A glutamate on one helix of the target, a DNA alkylation repair protein from Actinomycetes, presents its negative charge among alanines, leucines, prolines and several aspartates. Our binder, a 120-residue nanobody, faces this partly acidic, partly oily surface.

Target sequence: MKKSPHAEELRLAWSADPDPVVASAGWALTTERVAKKPDGLDLAGLLDVIEAEMKDAPDRLQWAMNHCLAQIGIAHAEHRARAIDIGERLEVLKDYPTSPGCTSPFAPIWITEMVRRQGN

Starting nanobody: EVQLVESGGGVVQPGRSLRLSCAASGFTLHHKYMHWVRQAPGKGLEWIGWILVSFFQYYNPSLKSLVTISRDDSTNTLYLQMNSLRAEDTAIYYCARSKYRYSGRNFDYWGKGTLVTVSS

The two are predicted to dock like this:
Amino acid sequence: MKKSPHAEELRLAWSADPDPVVASAGWALTTERVAKKPDGLDLAGLLDVIEAEMKDAPDRLQWAMNHCLAQIGIAHAEHRARAIDIGERLEVLKDYPTSPGCTSPFAPIWITEMVRRQGN
Amino acid sequence: EVQLVESGGGVVQPGRSLRLSCAASGFTLHHKYMHWVRQAPGKGLEWIGWILVSFFQYYNPSLKSLVTISRDDSTNTLYLQMNSLRAEDTAIYYCARSKYRYSGRNFDYWGKGTLVTVSS
Repeated sequence: MKKSPHAEELRLAWSADPDPVVASAGWALTTERVAKKPDGLDLAGLLDVIEAEMKDAPDRLQWAMNHCLAQIGIAHAEHRARAIDIGERLEVLKDYPTSPGCTSPFAPIWITEMVRRQGN
Repeated sequence: EVQLVESGGGVVQPGRSLRLSCAASGFTLHHKYMHWVRQAPGKGLEWIGWILVSFFQYYNPSLKSLVTISRDDSTNTLYLQMNSLRAEDTAIYYCARSKYRYSGRNFDYWGKGTLVTVSS
């Protein structure tokens, strides 16, 4: 698909916006890029941001960052151990009630289970 | 043991540029929100902006076009570049550290400040 010349500028600006609704939209775009177009993306830097911000982020933003953390660990083996470690230390969504047969949104469990399903 | 030391202030003519430095010790800038804040004579504190990593920063909208925040991890130093200085930019400039950006800029450490005087 044709990429807007300003799409990356918007993703970055939204991700740092003080409004957590706007910030969560920027992080949703980031998660999509992690999965689909990671070339040129600073994955280590994204983990730095998640590690610094996610624990104390407002709920909507926290969920978006947790999804991004999980996606990094699922899609990028070289960052998987660090993504799991961040999730274990921050404990975001660790106690989220999970229905039988569903995967917990807790990033260490989410990453491990998705990697297992891929045969890795 | 955490210390923040600003430098580079002084008397400068209107229209000129100035770069301030903030040397950090007792911690690394990595994973910390680093801020610049200023206080003009007889006024309250005015927040300038924050940086976490090179691609993750946000500025006070009223100052965004006039300032740039950067950091150098190799020297553990935060910078404020100010351009097209005006008399109203006369202030004591502080660097500060915070854990989180959403809780009203609760700074846990401050520098002692550096004075900038913009005068013909």

Nothing here is measured in a lab: every structure and every outcome is computed. Numbering is sequential along each chain and follows no antibody scheme. Each round makes one or two swaps in the incumbent, the best design so far.

Round 1 combines Y33D and R101N. The binder's Tyr33, in CDR1, hydrogen-bonds to that glutamate, Glu53. Its Arg101, in CDR3, forms a salt bridge with Glu53 and hydrogen-bonds to the target backbone at Ser15, Ala16 and Asp17. The binder bearing both swaps is predicted to stick far worse than the starting design, which stays. No reliable pose emerges, but removing a positive charge and adding a negative one near a glutamate is a plausible cause.

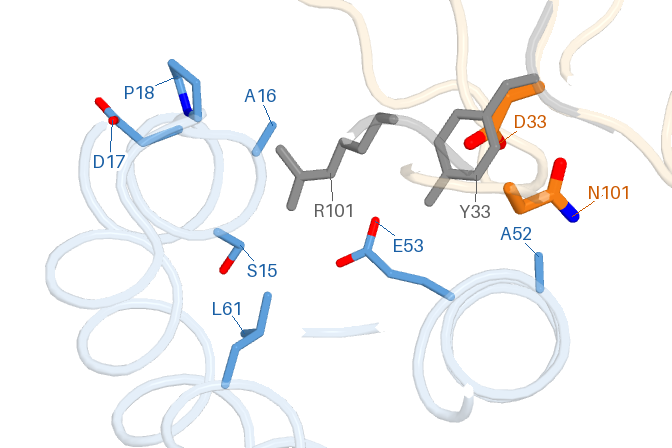
Y33D and R101N laid onto the earlier pose, with old side chains gray, new ones orange, and target residues, including Ala16 and Glu53, blue. These views use one predicted model apiece and draw its polar contacts as dashes; a bond that most other predictions lack is treated as absent in the text.

Round 2 tries F56Y and K99P. Phe56, in the binder's CDR2, rests against target Ser15, Ala16, Val49 and Glu53, while Lys99, in CDR3, grazes target Ala52. This variant is expected to bind less tightly than the incumbent and is dropped. Its placement is uncertain, so contacts cannot tell us whether the added hydroxyl or the rigid proline is responsible.

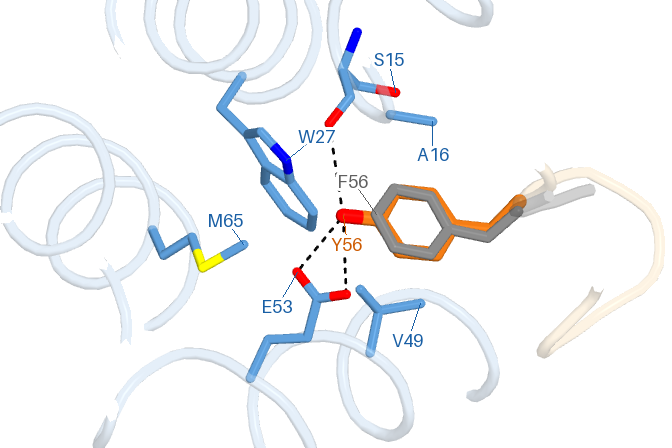
F56Y beside target Ser15, Ala16, Val49 and Glu53.

Round 3 is Y102F, at a CDR3 tyrosine lying against target Glu53, Pro58 and Leu61. Relative to the incumbent, the swap makes a better predicted binder, and it is carried forward. Phe102 keeps those neighbours and adds target Pro20. This largely nonpolar patch probably suits a ring with no hydroxyl to keep solvated.

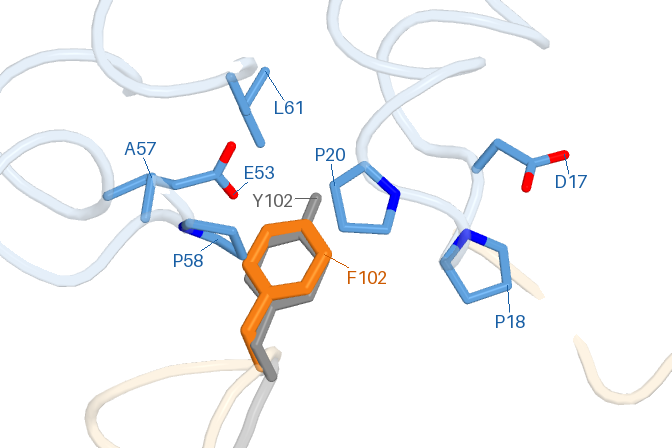
Y102F among target Pro20, Glu53, Pro58 and Leu61.

Round 4 replaces that same ring with a small branched side chain, F102V. In the model, this binder sticks worse than the incumbent, so Phe102 stays. Val102 makes no lasting contact, and binder Trp50, Leu52 and Phe56 each lose a partner. Valine is oily too, but apparently lacks the reach.

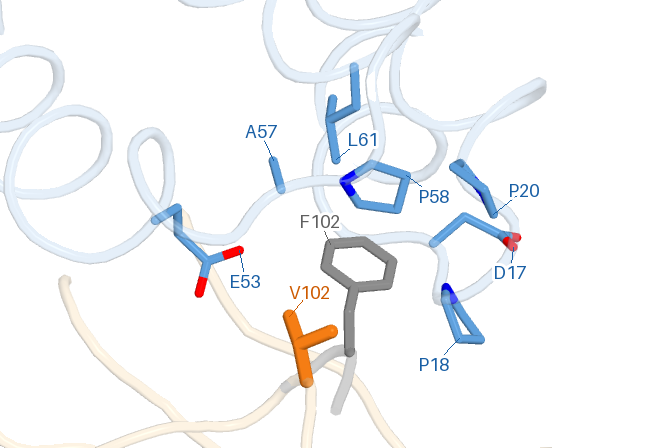
F102V with target Pro20, Glu53, Pro58 and Leu61.

Round 5 makes V53Y and F55P in CDR2. The binder's Val53 touches target Val49, and its Phe55 nestles among target Leu12, Asp42, Gly45, Leu46 and Val49. The variant is computed to bind far less tightly and is discarded. It has no dependable pose. Losing the ring, constraining the backbone or crowding position 53 could each contribute.

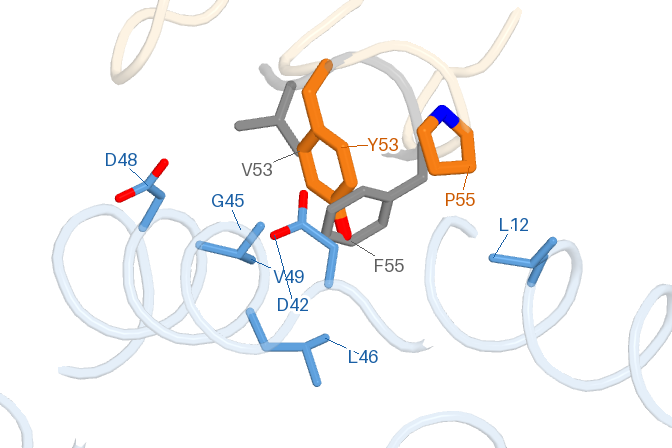
V53Y and F55P near target Leu12, Gly45, Leu46 and Val49.

Round 6 pairs F56H with Y100S. Binder Phe56 sits against target Ser15, Ala16, Val49 and Glu53, and Tyr100, in CDR3, leans on target Asp56. Together the swaps make a better predicted binder, which becomes the incumbent. His56 still meets Ala16 and Val49 and now hydrogen-bonds to Glu53. Ser100 only brushes Asp56, and binder Phe102 trades target Pro20 for Ala57. A ring that can donate a hydrogen bond plausibly suits the glutamate, although neither swap is tested alone.

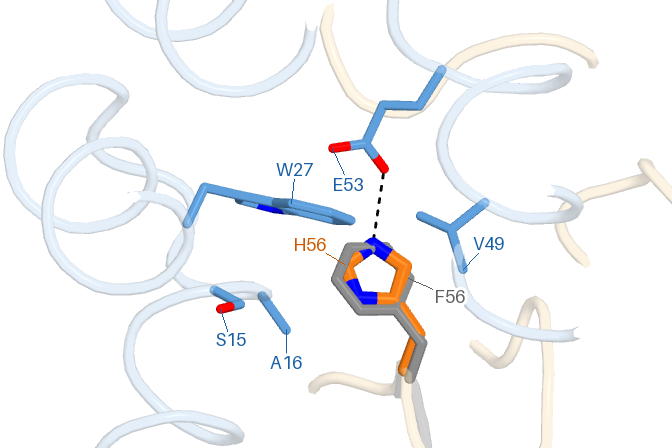
F56H beside target Ala16, Val49 and Glu53.

Round 7 tests F55Y and Q57L. Binder Phe55 occupies the patch around target Leu12, Leu46 and Val49, while Gln57, also in CDR2, scarcely reaches target Ala16. The binder bearing them is predicted to stick worse, and neither is kept. Tyr55 hydrogen-bonds to the backbone of target Gly45 but loses Asp42, Leu46 and Val49, and Leu57 remains peripheral. The new bond may not repay the lost packing.

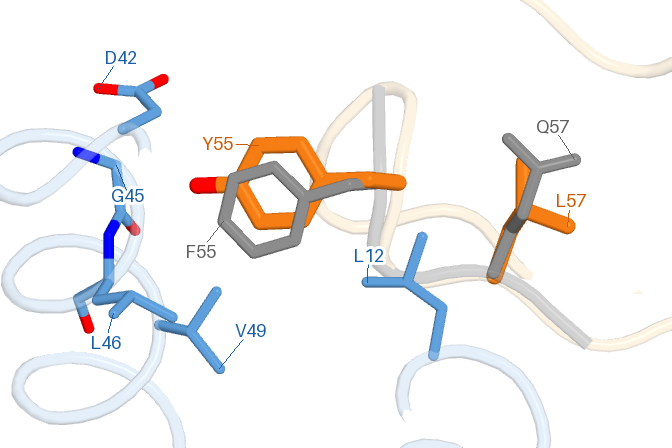
F55Y and Q57L with target Leu12, Gly45, Leu46 and Val49.

Round 8 is Y58W, at a CDR2 ring covering target Ala16, Asp17 and Pro18. Taken alone, this variant is expected to bind about as tightly as the incumbent, which stays. Trp58 covers the same residues, and binder Ser100 settles against target Asp56. Either aromatic seems to supply enough surface.

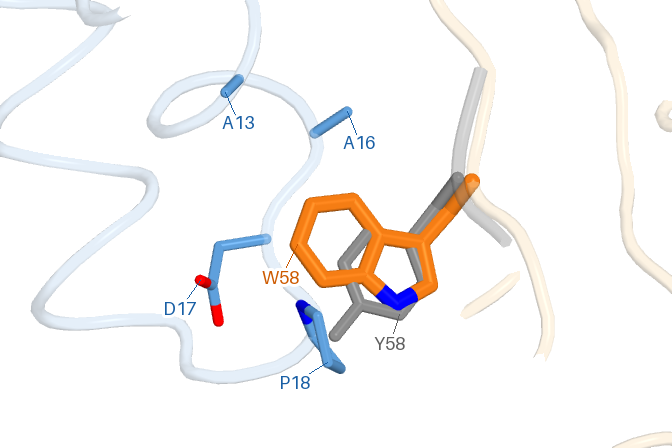
Y58W against target Ala16, Asp17 and Pro18.

Round 9 applies Y33H and R101W, changing the tyrosine that hydrogen-bonds to target Glu53 and the arginine that pairs with its charge. The swaps make a far poorer predicted binder and are rejected. No trustworthy pose is available, though tryptophan presumably cannot replace arginine's charge and array of hydrogen-bond donors.

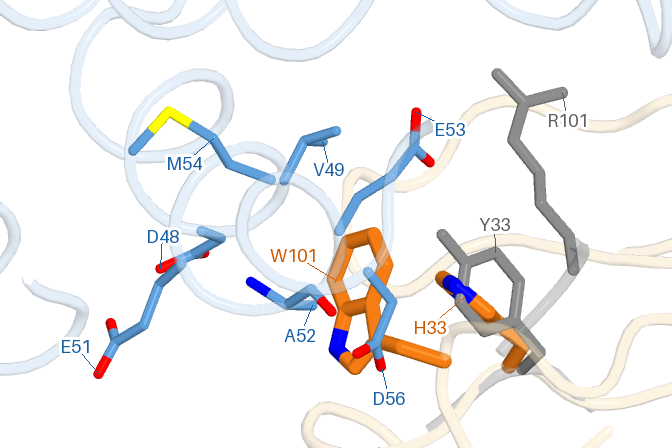
Y33H and R101W laid onto the earlier pose, near target Ala52, Glu53 and Asp56.

Round 10 joins H31N to R101N. His31, in the binder's CDR1, contacts target Asp48, Glu51 and Ala52, while Arg101 links Glu53 to the target backbone. This binder is modelled as sticking worse, and the incumbent stands. Asn31 hydrogen-bonds to the backbone of Asp48, but Asn101 finds no stable partner, probably because it is too short.

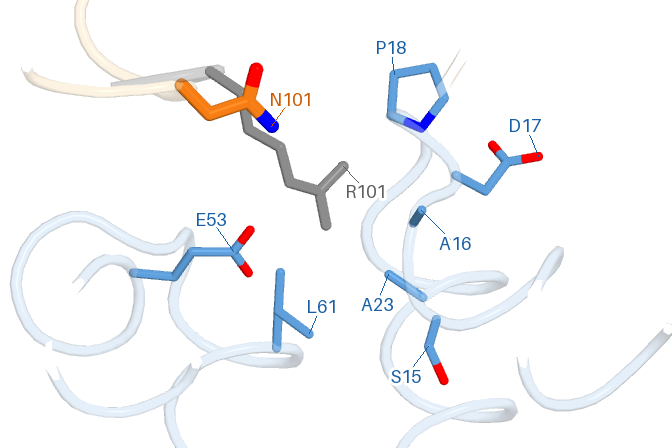
R101N near target Ser15, Ala16, Asp17 and Glu53.

Round 11 isolates R101N, replacing the same bridging arginine. Taken alone, it is predicted to bind far less tightly than the incumbent and is dropped. Asn101 is again disengaged, and new packing of binder Tyr33 and His56 against target Glu53 does not compensate. This swap suffices for a large loss, which H31N may have softened in the previous round.

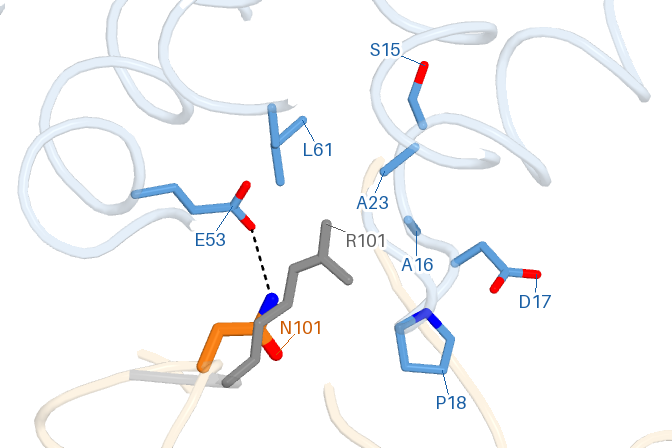
R101N with target Ala16, Asp17, Pro18 and Glu53.

Round 12 brings H30K and W50Y. The binder's His30, in CDR1, now only skims target Asp48, and Trp50, in CDR2, presses on target Ala16. Relative to the incumbent, the pair makes a far poorer computed binder and is set aside. With no credible pose, contacts cannot apportion the loss.

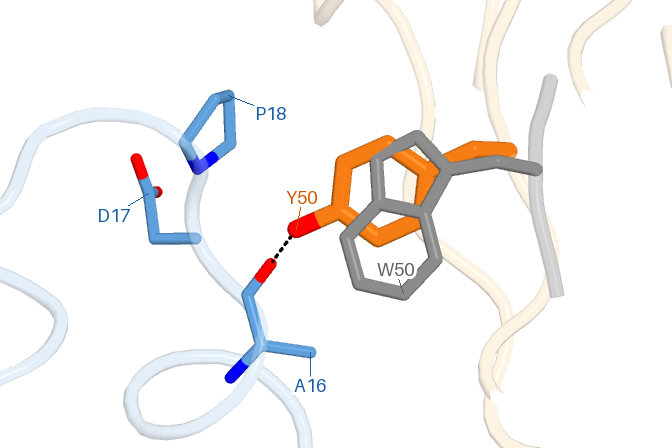
W50Y beside target Ala16, Asp17 and Pro18.

Round 13 is F102I, at the binder ring touching target Glu53, Ala57, Pro58 and Leu61. The binder bearing it is predicted to stick far worse, so phenylalanine remains. Like valine, isoleucine makes no sustained contact. The patch seems to need the length and flat face of a ring as well as hydrophobicity.

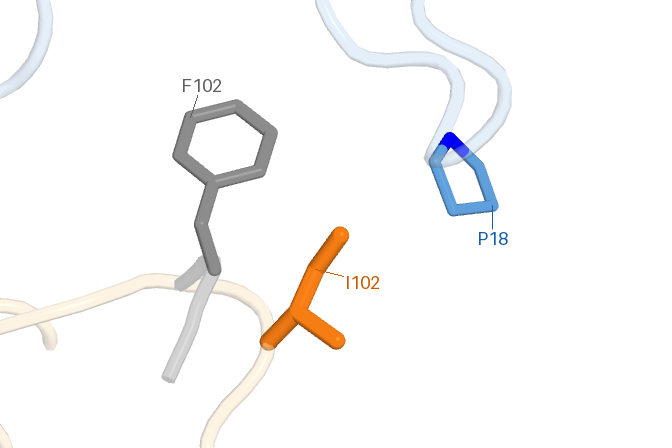
F102I near target Pro18, with the old binder laid onto the new pose.

Round 14, R101G, removes the side chain that spans target Glu53 and the backbone from Ser15 to Asp17. The variant is expected to bind far less tightly and is not kept. Gly101 holds nothing steadily, and binder Trp50 and Val53 lose contacts too. Arginine may therefore help seat CDR2 besides making its own bonds.

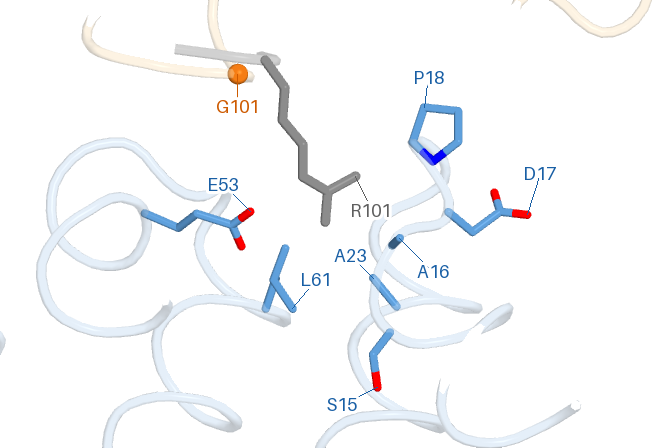
R101G near target Ser15, Ala16, Asp17 and Glu53.

Round 15 combines H30K and H31G. Binder His30 lightly touches target Asp48, and His31 lies along target Asp48, Glu51 and Ala52. The swaps make a better predicted binder, and both enter the incumbent. Lys30 forms a salt bridge with Asp48, despite the like charge of target Arg82 nearby, while Gly31 just grazes Ala52. The charge pair may drive the gain, or glycine may let the loop adjust. H30K is at least tolerated here, which casts suspicion on W50Y in round 12.

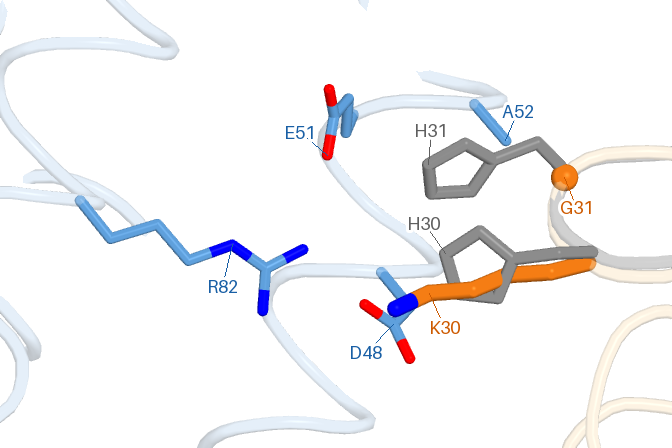
H30K and H31G with target Asp48, Glu51, Ala52 and Arg82.

Round 16 tries H56Q and Q57E. Binder His56 touches target Ala16 and Val49 and hydrogen-bonds to Glu53, while Gln57 hardly meets Ala16. This binder is computed to stick far worse, leaving the incumbent in place. Its pose is unresolved. Losing the ring or adding negative charge near an acidic surface could be responsible.

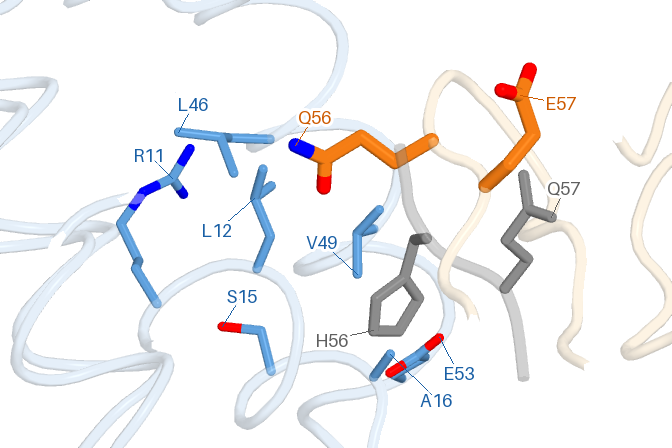
H56Q and Q57E near target Ser15, Ala16, Val49 and Glu53.

Round 17 is W50V, at the binder tryptophan resting on target Ala16. Taken alone, the variant is predicted to bind far less tightly and is discarded. No convincing pose results, and the modest original contact hardly explains so large an effect. The bulky ring may also brace the neighbouring binder loops.

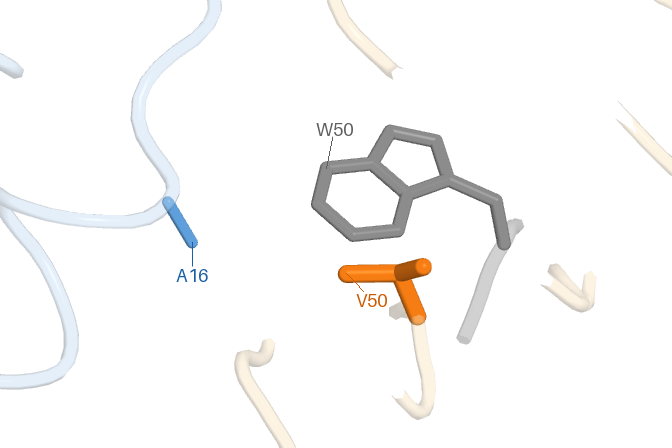
W50V beside target Ala16.

Round 18 couples W50I with F55W, altering the binder rings on target Ala16 and in the patch around target Leu46. The pair makes a far poorer predicted binder and is dropped. Placement is again uncertain. The result fits a need for tryptophan at position 50, so we cannot judge F55W separately.

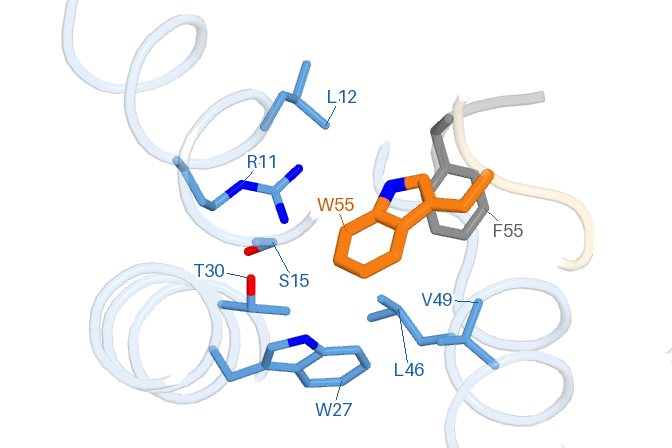
F55W among target Leu12, Trp27, Leu46 and Val49.

Round 19 is L52V, shortening a CDR2 side chain that contacts target Val49 and Ala52. The binder bearing it is expected to stick worse, so leucine stays. Val52 only brushes Val49, binder Phe55 loses Val49, and binder His56 loses its hydrogen bond to target Glu53. Leucine's extra carbon probably helps position its neighbours.

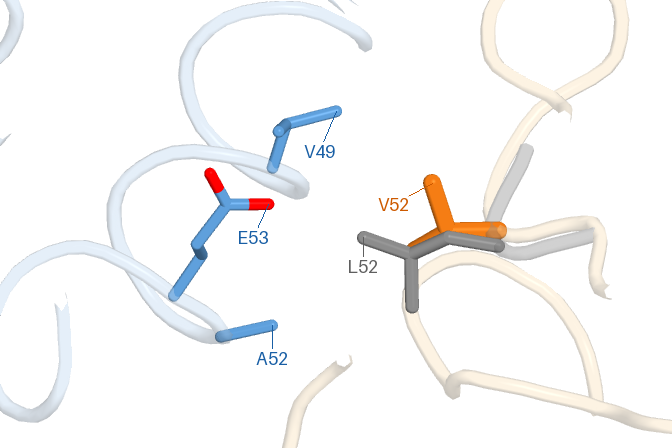
L52V with target Val49, Ala52 and Glu53.

The best design overall is the incumbent from round 15. It carries H30K, H31G, F56H, Y100S and Y102F, and is predicted to bind far better than the start, with a confidently modelled interface.

Final sequence: EVQLVESGGGVVQPGRSLRLSCAASGFTLKGKYMHWVRQAPGKGLEWIGWILVSFHQYYNPSLKSLVTISRDDSTNTLYLQMNSLRAEDTAIYYCARSKSRFSGRNFDYWGKGTLVTVSS

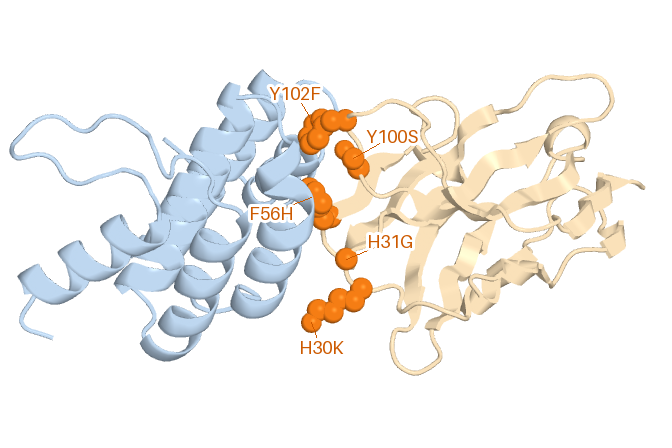
The final complex, with the target pale blue, the binder pale orange, and side chains that differ from the start as orange spheres.

What does this target want? The predictions favor surrounding its Glu53 with polar partners: binder Tyr33, His56 and especially Arg101, whose long, charged side chain also reaches the target backbone. Around that centre they favor phenylalanine at binder positions 55 and 102, tryptophan at 50 and leucine at 52, with either tyrosine or tryptophan at 58. At the edge, they favor binder Lys30 facing target Asp48, though its support comes jointly with Gly31, as that for His56 comes with Ser100. They disfavor replacing Arg101, exchanging the rings at 50 or 102 for branched aliphatic side chains, and shortening Leu52. More tentatively, since the evidence comes from paired swaps, they argue against prolines in the binding loops, a hydroxyl at binder position 55, and new acidic side chains facing this already acidic site.